# Designing a minibinder for ribonuclease VapC

The target is ribonuclease VapC from Micrococcales.

Target sequence: MSDVPVVYVDTSALGALLVAQAETDALLDWLGRAPARLVSSDLLETELRRLAVREERDQAKVSALLDGVSLAALDRAAYRSAGLLPLPHLRTLDALHLEAALRLDVDAVLTYDNRLGEAARAVGLEVIAPGAVSASHPDSGGREIGGET

Starting binder: MSEEEEEEELAEIFAEMPPEELEHFAKVMRRFARYGSDPEAAERRIRAAVRAAEERGDELEELARVFRRLAEEVRRRR

Modelled complex:
């Protein structure tokens, strides 16, 4: 009924709910207060299950976390478009996340990954990172000198 | 090696894209033109998309017009 923001989540965000980080409490507070529709791509499931294997966490916990997120498949066209993004320092998995966020027409990206966050801002997407310690420098809380508007 | 060679390679890639994918690409390039820090890379992709759409004739005339307008906007704001 009410419009809620569509928010793309990546593994750095949901991973903080699987393996506690300094930001975990702030993230839980944000999730409890902010009505948002969480979306991502099938890549998130692979990454989160691999994290659980590495950190010896319960796959049932991963499944429970994923129940709260709508996952989209990435087809060949999405892979090709991600490969063509004009961001020369964006790593492959982050390019796939950004492409998925663009295809899903999200309002914001919830991530603690600085590379994905910088890339999202470079295309005009809001970045949400509750509790993150800003790398603070004069660019108004932006990270680094990419392009001052 | 040259920017012309890269643009030609990109145009060959875009020539294989269905129109709906080129429409998505136009939306993405508009964001890079507005917010991005590397307008030259975006411009090369836009020019290649113009070429590919024009070579596909009447089928893509509207989309070619969209890309041509975007290319002019990027040039004027560099």

All structures and binding effects described here are computed predictions, and none has been measured.

1. The binder's Pro18, in a loop, grazes the target's Arg80. In helix 2, Glu21 touches the target's Ala77 and forms a salt bridge with Arg103, while Phe32 lies against Leu85, Pro86, Leu87 and Val123. True or false: mutating Pro18 to Leu, Glu21 to Gln and Phe32 to Tyr weakens predicted binding? True, and by a lot, so the starting design remains the incumbent. The variant has no reliable bound position. Gln cannot keep the salt bridge, and Tyr brings a hydroxyl to a nonpolar patch, so either could contribute.

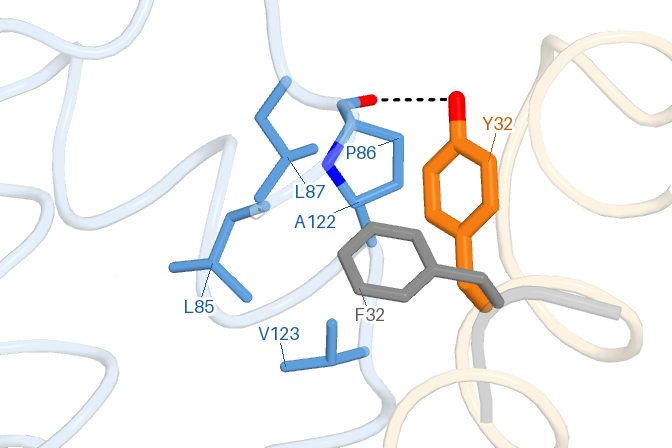
Phe32 to Tyr beside the target's Leu85, Pro86, Leu87 and Val123, with the old side chain gray, the new one orange and target residues blue. In every panel, a dashed line is a polar contact in that particular model; the text goes by what most predictions agree on, which may be fewer bonds.

2. Pro18 again starts at the edge of the target's Arg80, and Phe32 on its nonpolar patch. Should you expect Pro18 to His with Phe32 to Met to boost binding? No, expect a decline; the incumbent stays. His18 makes no lasting contact, and Met32 keeps the target's Pro86, Leu87 and Val123 but misses Leu85. The binder's Glu21 gains a salt bridge to Arg80, evidently without compensating. A flexible Met may fill the patch less well than a flat ring.

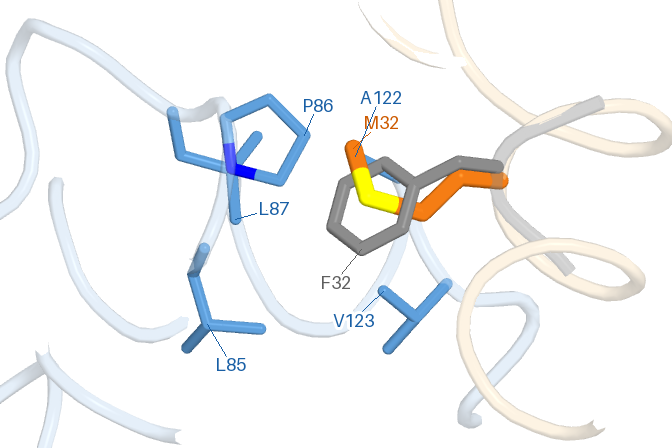
Phe32 to Met, shown with the target's Leu85, Pro86, Leu87 and Val123.

3. In helix 2, His24 hydrogen-bonds to the target's Glu99 and touches Leu102 and Arg103, and Val28 also rests on Leu102. Would His24 to Leu with Val28 to Phe hurt how the binder sticks? Yes, it is predicted to hurt, and neither mutation is kept. No dependable complex emerges. Leu cannot hydrogen-bond to Glu99, and Phe may be too bulky for the space Val occupies.

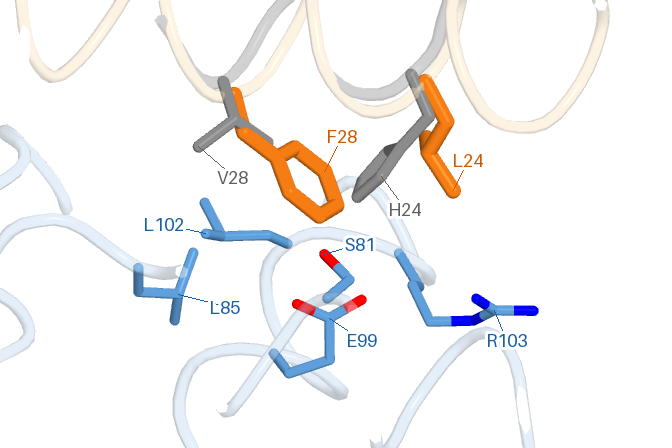
Val28 to Phe and His24 to Leu near the target's Glu99, Leu102 and Arg103.

4. Pro18 skims the target's Arg80, and Val28 sits against its Leu102. What verdict would you give Pro18 to Ala with Val28 to Met? Unfavorable; predicted binding goes down, and the incumbent stands. The binder's placement becomes uncertain. The longer Met may fit poorly beside Leu102, although removing Pro could also loosen the loop before helix 2.

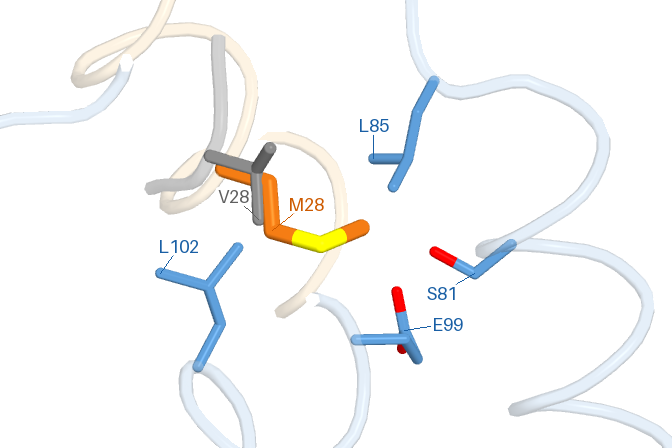
Val28 to Met, with the target's Leu85, Glu99 and Leu102.

5. Gly36, in the loop after helix 2, just reaches the target's Ala122. Arg45, in helix 3, hydrogen-bonds to the backbone of the target's Leu84 and touches Pro86. If a variant with Gly36 to Ala and Arg45 to His were built, would it beat the incumbent at binding? Most likely, yes, and it becomes the new incumbent. Ala36 forms a backbone-to-backbone hydrogen bond with Ala122, His45 keeps both of Arg's interactions, and the binder's Ile13 now meets Leu84. Ala may steady the loop, while His may do Arg's job with less flexibility to lose.

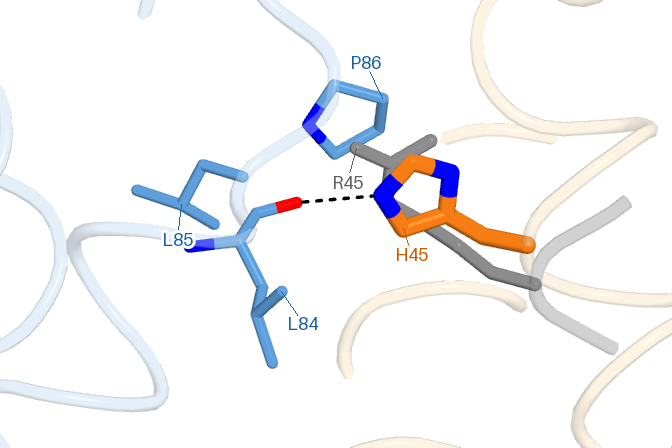
Arg45 to His beside the target's Leu84, Leu85 and Pro86.

6. His24 bonds to the target's Glu99 and touches Leu102 and Arg103. Tyr35, in helix 2, covers the target's Val123 and Gly124, while Glu72, in helix 4, has no regular contact. True or false: His24 to Gln, Tyr35 to Leu and Glu72 to Arg together weaken predicted binding? True, it becomes much weaker, and the variant is dropped. No trustworthy binding arrangement is found. Losing two rings from the contact face seems a likelier cause than the charge reversal outside it.

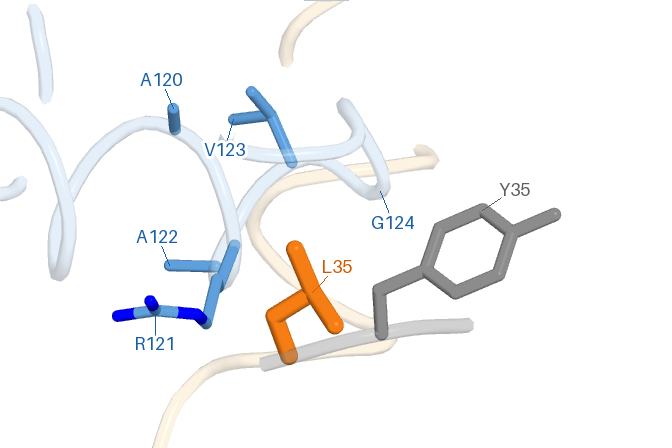
Tyr35 to Leu, overlaid on the earlier design's pose, near the target's Ala122, Val123 and Gly124.

7. Tyr35 lies over the target's Val123 and Gly124, and His45 bonds to the Leu84 backbone while touching Pro86. Should you expect Tyr35 to Thr with His45 to Asn to boost binding? No, expect a steep decline; the incumbent is unchanged. The variant finds no settled position on the target. Both new side chains can hydrogen-bond, but they may offer too little surface to replace the rings.

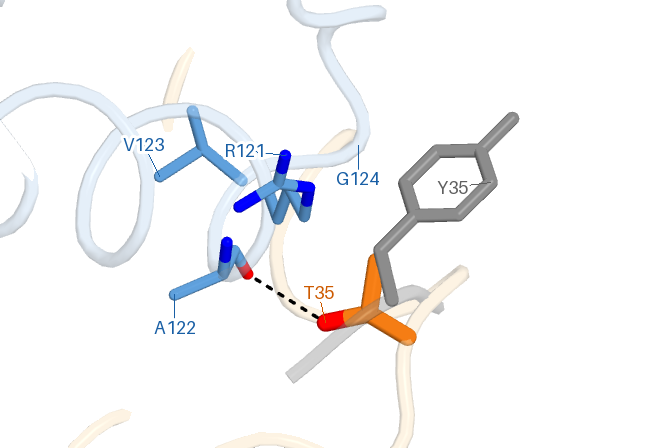
Tyr35 to Thr, with the target's Ala122, Val123 and Gly124.

8. In helix 2, Met29 touches the target's Pro86, and Arg31 both leans on Val123 and hydrogen-bonds to its backbone. Ala42, in helix 3, brushes Pro86. Would Met29 to Leu, Arg31 to His and Ala42 to Leu hurt binding? Yes, they are predicted to hurt badly, and all are discarded. The modelled complex is unreliable. His may be too short to reach the Val123 backbone, and two branched Leu side chains may crowd Pro86.

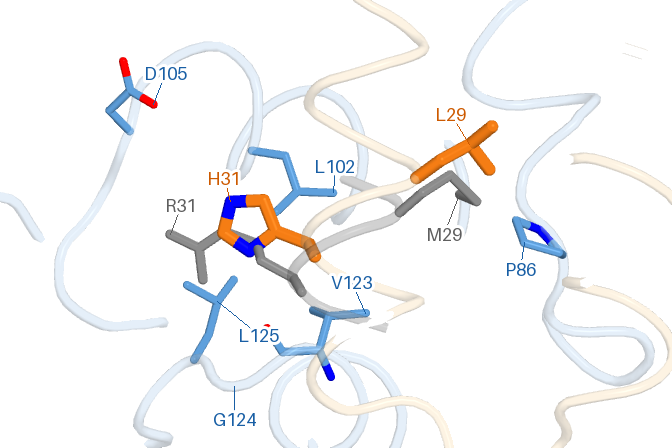
Arg31 to His and Met29 to Leu near the target's Pro86, Leu102 and Val123.

9. Arg31 holds the target's Val123 by side-chain contact and a bond to its backbone, and Phe32 now touches Pro86, Leu87 and Val123. What verdict would you give Arg31 to Leu with Phe32 to Tyr? Strongly unfavorable; predicted binding falls far below the incumbent's, so neither is kept. Leu31 still touches Val123 but loses the hydrogen bond. Tyr32 keeps Phe's contacts and adds a bond to the Pro86 backbone. That bond may not repay the cost of burying a hydroxyl, or the loss of Arg may dominate.

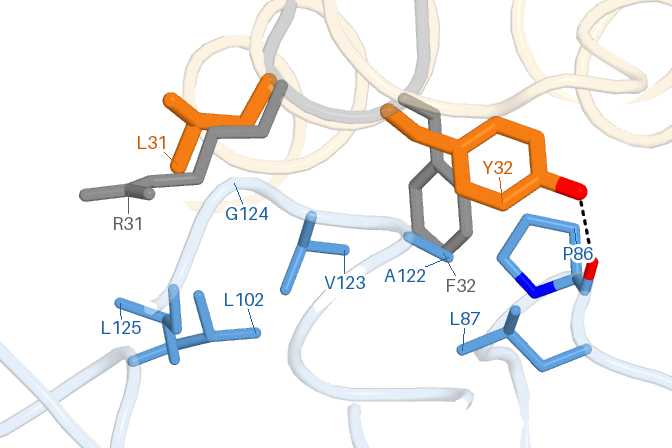
Phe32 to Tyr and Arg31 to Leu, with the target's Pro86, Leu87 and Val123.

10. His24 bonds to the target's Glu99 and touches Leu102 and Arg103. Neither Lys27, in helix 2, nor Pro39, in a loop, makes a lasting contact. Would a variant with His24 to Tyr, Lys27 to Arg and Pro39 to Leu outdo the incumbent at binding? The prediction says yes, and all three mutations carry forward. Tyr24 preserves His's interactions and also lies against Glu99. Arg27 and Leu39 stay clear of the target, and the binder's Ile13 loses its contact with Leu84. A larger ring that still donates a hydrogen bond is a plausible explanation, though it is not tested alone.

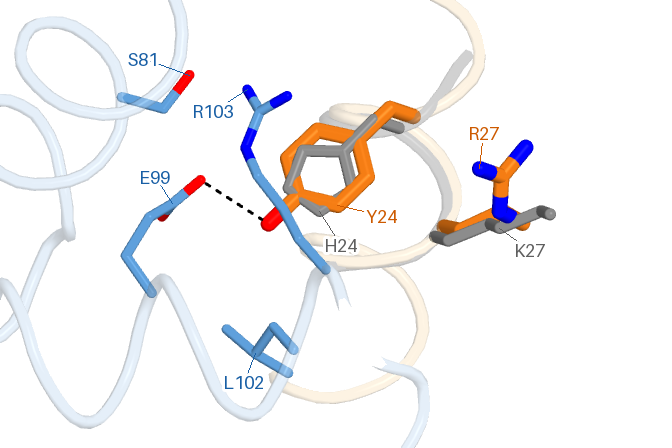
His24 to Tyr and Lys27 to Arg near the target's Glu99, Leu102 and Arg103.

11. Val28 rests on the target's Leu102, Phe32 on Pro86, Leu87 and Val123, and Ala41, in helix 3, on Pro86. True or false: Val28 to Pro, Phe32 to Glu and Ala41 to Leu weaken predicted binding? True, it drops sharply, and the incumbent holds. No convincing bound position appears. Pro tends to break helices, Glu puts a charge against nonpolar residues, and Leu may not fit where Ala does.

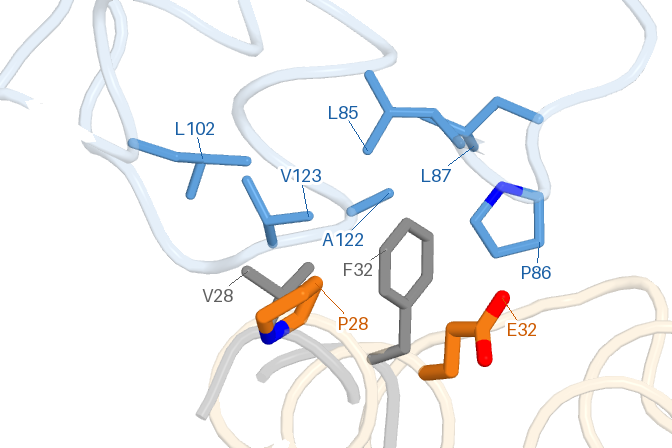
Phe32 to Glu and Val28 to Pro, overlaid on the earlier design's pose, with the target's Pro86, Leu87, Leu102 and Val123.

12. Tyr35 covers the target's Val123 and Gly124, while His45 touches Pro86 and bonds to the Leu84 backbone. Should you expect Tyr35 to Gln with His45 to Trp to boost binding? No, expect a large decline; the variant is set aside. Where it would sit on the target is unclear. Gln lacks Tyr's broad face, and Trp may be too wide to keep the bond to Leu84.

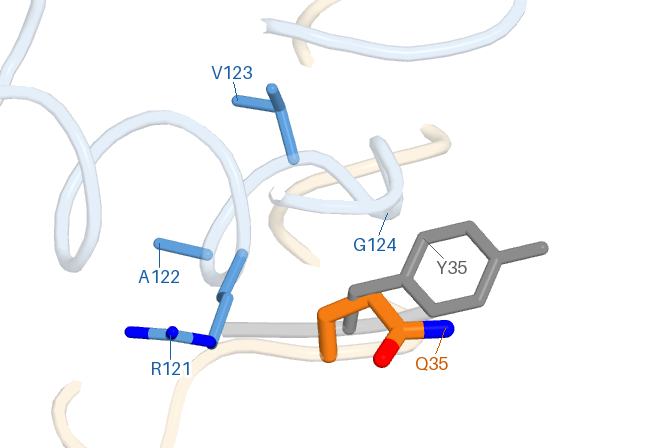
Tyr35 to Gln beside the target's Ala122, Val123 and Gly124.

13. Tyr24 bonds to the target's Glu99 and lies against it, Leu102 and Arg103, while Tyr35 touches Val123 and Gly124. Would Tyr24 to Glu with Tyr35 to Leu hurt binding? Yes, the predicted harm is severe, and the incumbent stays. The binder cannot be placed with confidence. Glu24 would probably be repelled by Glu99 despite the nearby Arg103, and position 35 again loses its ring.

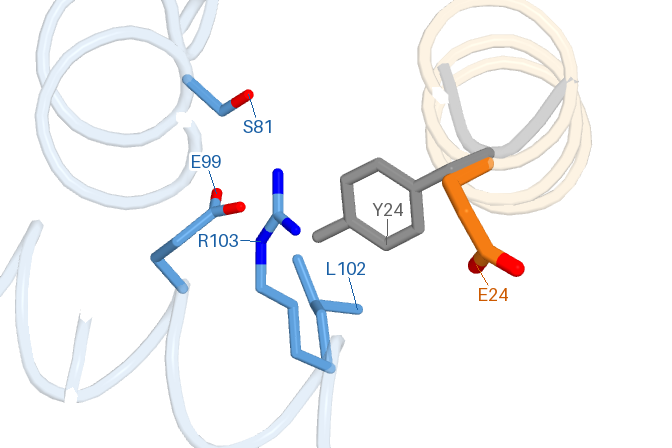
Tyr24 to Glu, overlaid on the earlier design's pose, near the target's Glu99, Leu102 and Arg103.

14. Neither Glu6, in helix 1, nor Val50, in helix 3, regularly touches the target. What verdict would you give Glu6 to Lys with Val50 to Ala? Favorable; predicted binding goes up, and this variant becomes the incumbent. The new residues make no steady contact either, although the binder's His45 now also presses against the target's Leu84. The contacts do little to explain the gain, which might come from altered charge or a small shift in helix packing.

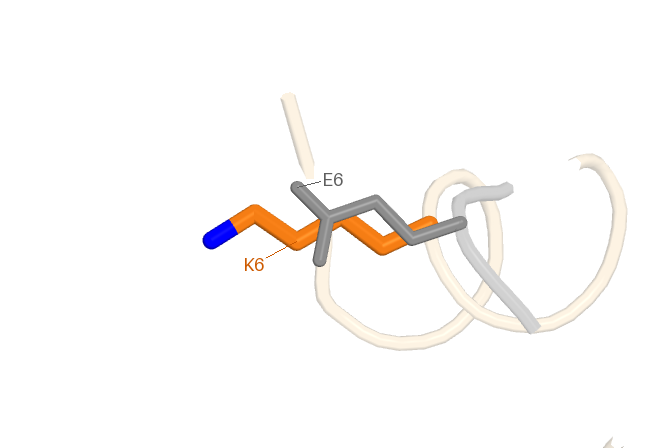
Glu6 to Lys, with no target residue close enough to be drawn.

15. In the current incumbent, Ile13 of helix 1 touches the target's Leu84. Lys and Arg differ in shape but share a charge, and neither Arg34, in helix 2, nor the terminal Arg78 has a lasting contact. If Ile13 to Val, Arg34 to Lys and Arg78 to Gln were made, would the variant beat the incumbent at binding? Most likely, yes, and it takes over. Val13 keeps the Leu84 contact, Lys34 and Gln78 stay off the target, and the binder's Phe32 regains Leu85. The smaller Val may let the binder settle closer, but the credit cannot be divided.

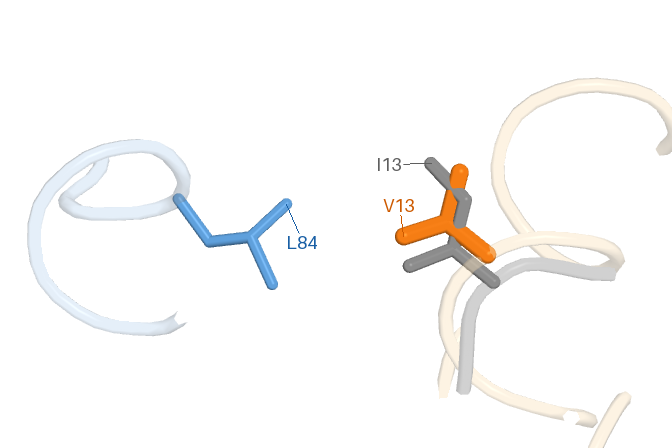
Ile13 to Val beside the target's Leu84.

16. Val13 touches the target's Leu84, Tyr35 its Val123 and Gly124, and Ala42 its Pro86. True or false: Val13 to Ala, Tyr35 to Gln and Ala42 to Leu weaken predicted binding? True, and greatly, so none is kept. All three positions retain their partners, and Gln35 adds Ala122. The binder's Glu16, Phe25 and Phe32 pick up interactions with the target's Arg80, Leu84 and Ala122, respectively. However, Ala36 loses both its backbone bond and its packing with Ala122, and Arg31 loses its contact with Leu102. The binder seems to shift into a poorer fit despite the new contacts.

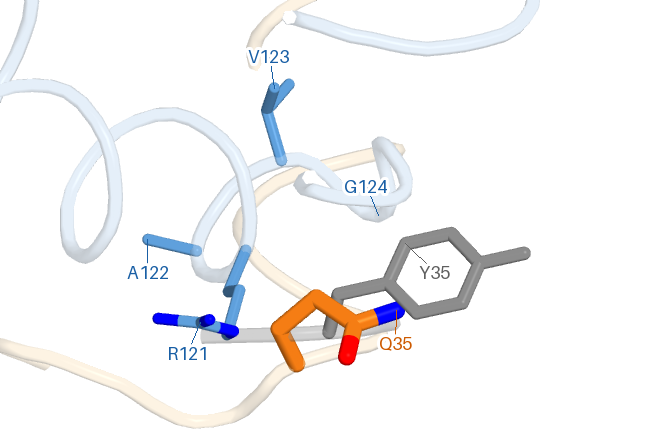
Tyr35 to Gln, shown with the target's Ala122, Val123 and Gly124.

17. Val28 and Arg31 both touch the target's Leu102, and Arg31 also leans on Val123 and bonds to its backbone. Should you expect Val28 to Ala with Arg31 to Ile to boost binding? No, expect a large drop; the incumbent remains. The variant yields no dependable complex. Ala may leave a gap beside Leu102, and the Ile side chain cannot donate a hydrogen bond.

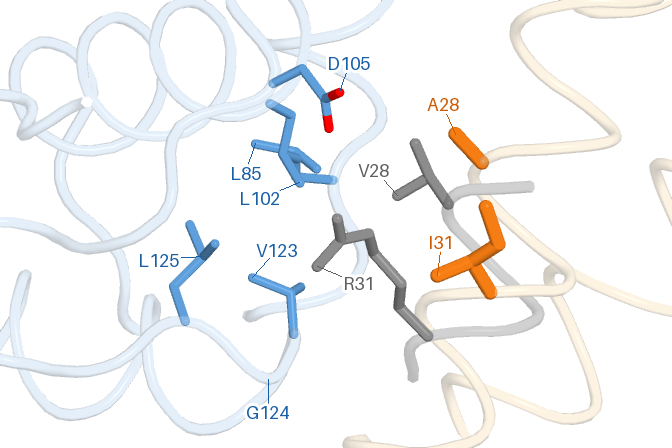
Arg31 to Ile and Val28 to Ala, overlaid on the earlier design's pose, near the target's Leu102 and Val123.

18. Phe14, in helix 1, rests on the target's Leu84, and Ala41 on its Pro86 and Pro88. Would Phe14 to Ser with Ala41 to Gly hurt binding? Yes, they are predicted to hurt a great deal, and the variant is rejected. Ser14 makes no lasting contact, Gly41 only grazes Pro86, and the binder's Ala42 loses Pro86 too. Both mutations remove nonpolar surface, and Gly may also loosen helix 3.

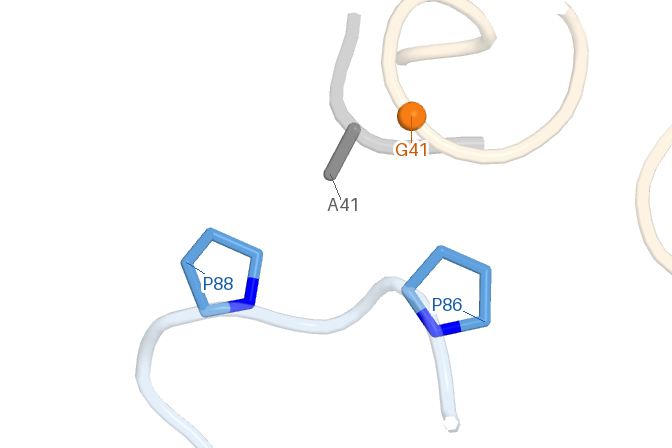
Ala41 to Gly beside the target's Pro86 and Pro88.

The best design overall is variant 15, which accumulates the mutations of variants 5, 10, 14 and 15. It is predicted to bind far better than the starting design, and its interface is modelled with confidence.

Final binder: MSEEEKEEELAEVFAEMPPEELEYFARVMRRFAKYASDLEAAERHIRAAARAAEERGDELEELARVFRRLAEEVRRRQ

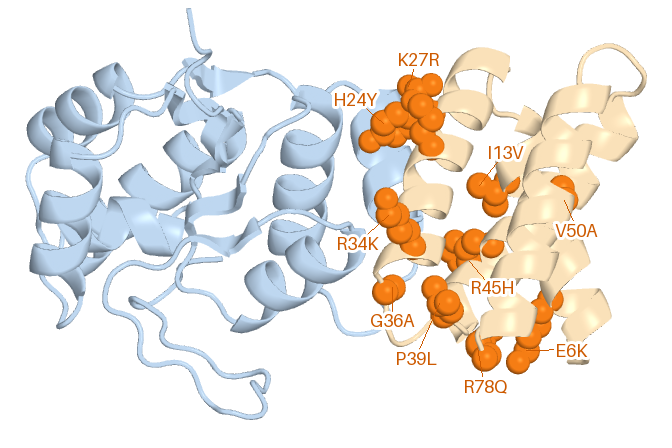
The whole final complex, with the target pale blue, the binder pale orange and the side chains that differ from the start as orange spheres.

Every variant combines mutations, so preferences at individual positions are inferences. The predictions favor a binder whose helix 2 carries most of the interface. At one end, Glu21 pairs with the target's Arg103, and position 24 suits a ring that can hydrogen-bond to Glu99, with Tyr in the best design. In the middle, a compact Val28 meets the target's Leu102, Met29 meets Pro86, and Phe32 fills the nonpolar patch of Leu85, Pro86, Leu87 and Val123. At the other end, the long Arg31 reaches the target's Val123 backbone, the broad Tyr35 covers Val123 and Gly124, and Ala36 bonds through its backbone to Ala122.

Around that helix, the predictions favor nonpolar Val13 and Phe14 against the target's Leu84, small Ala41 and Ala42 against Pro86, and a modestly sized hydrogen-bond donor, His45, at the Leu84 backbone. They disfavor replacing Val28, Arg31, Phe32 or Tyr35, since every variant that does so loses predicted binding. They also argue against an acid facing the target's Glu99, polar groups on its nonpolar patch, and either added bulk or Gly where the binder's alanines meet its prolines.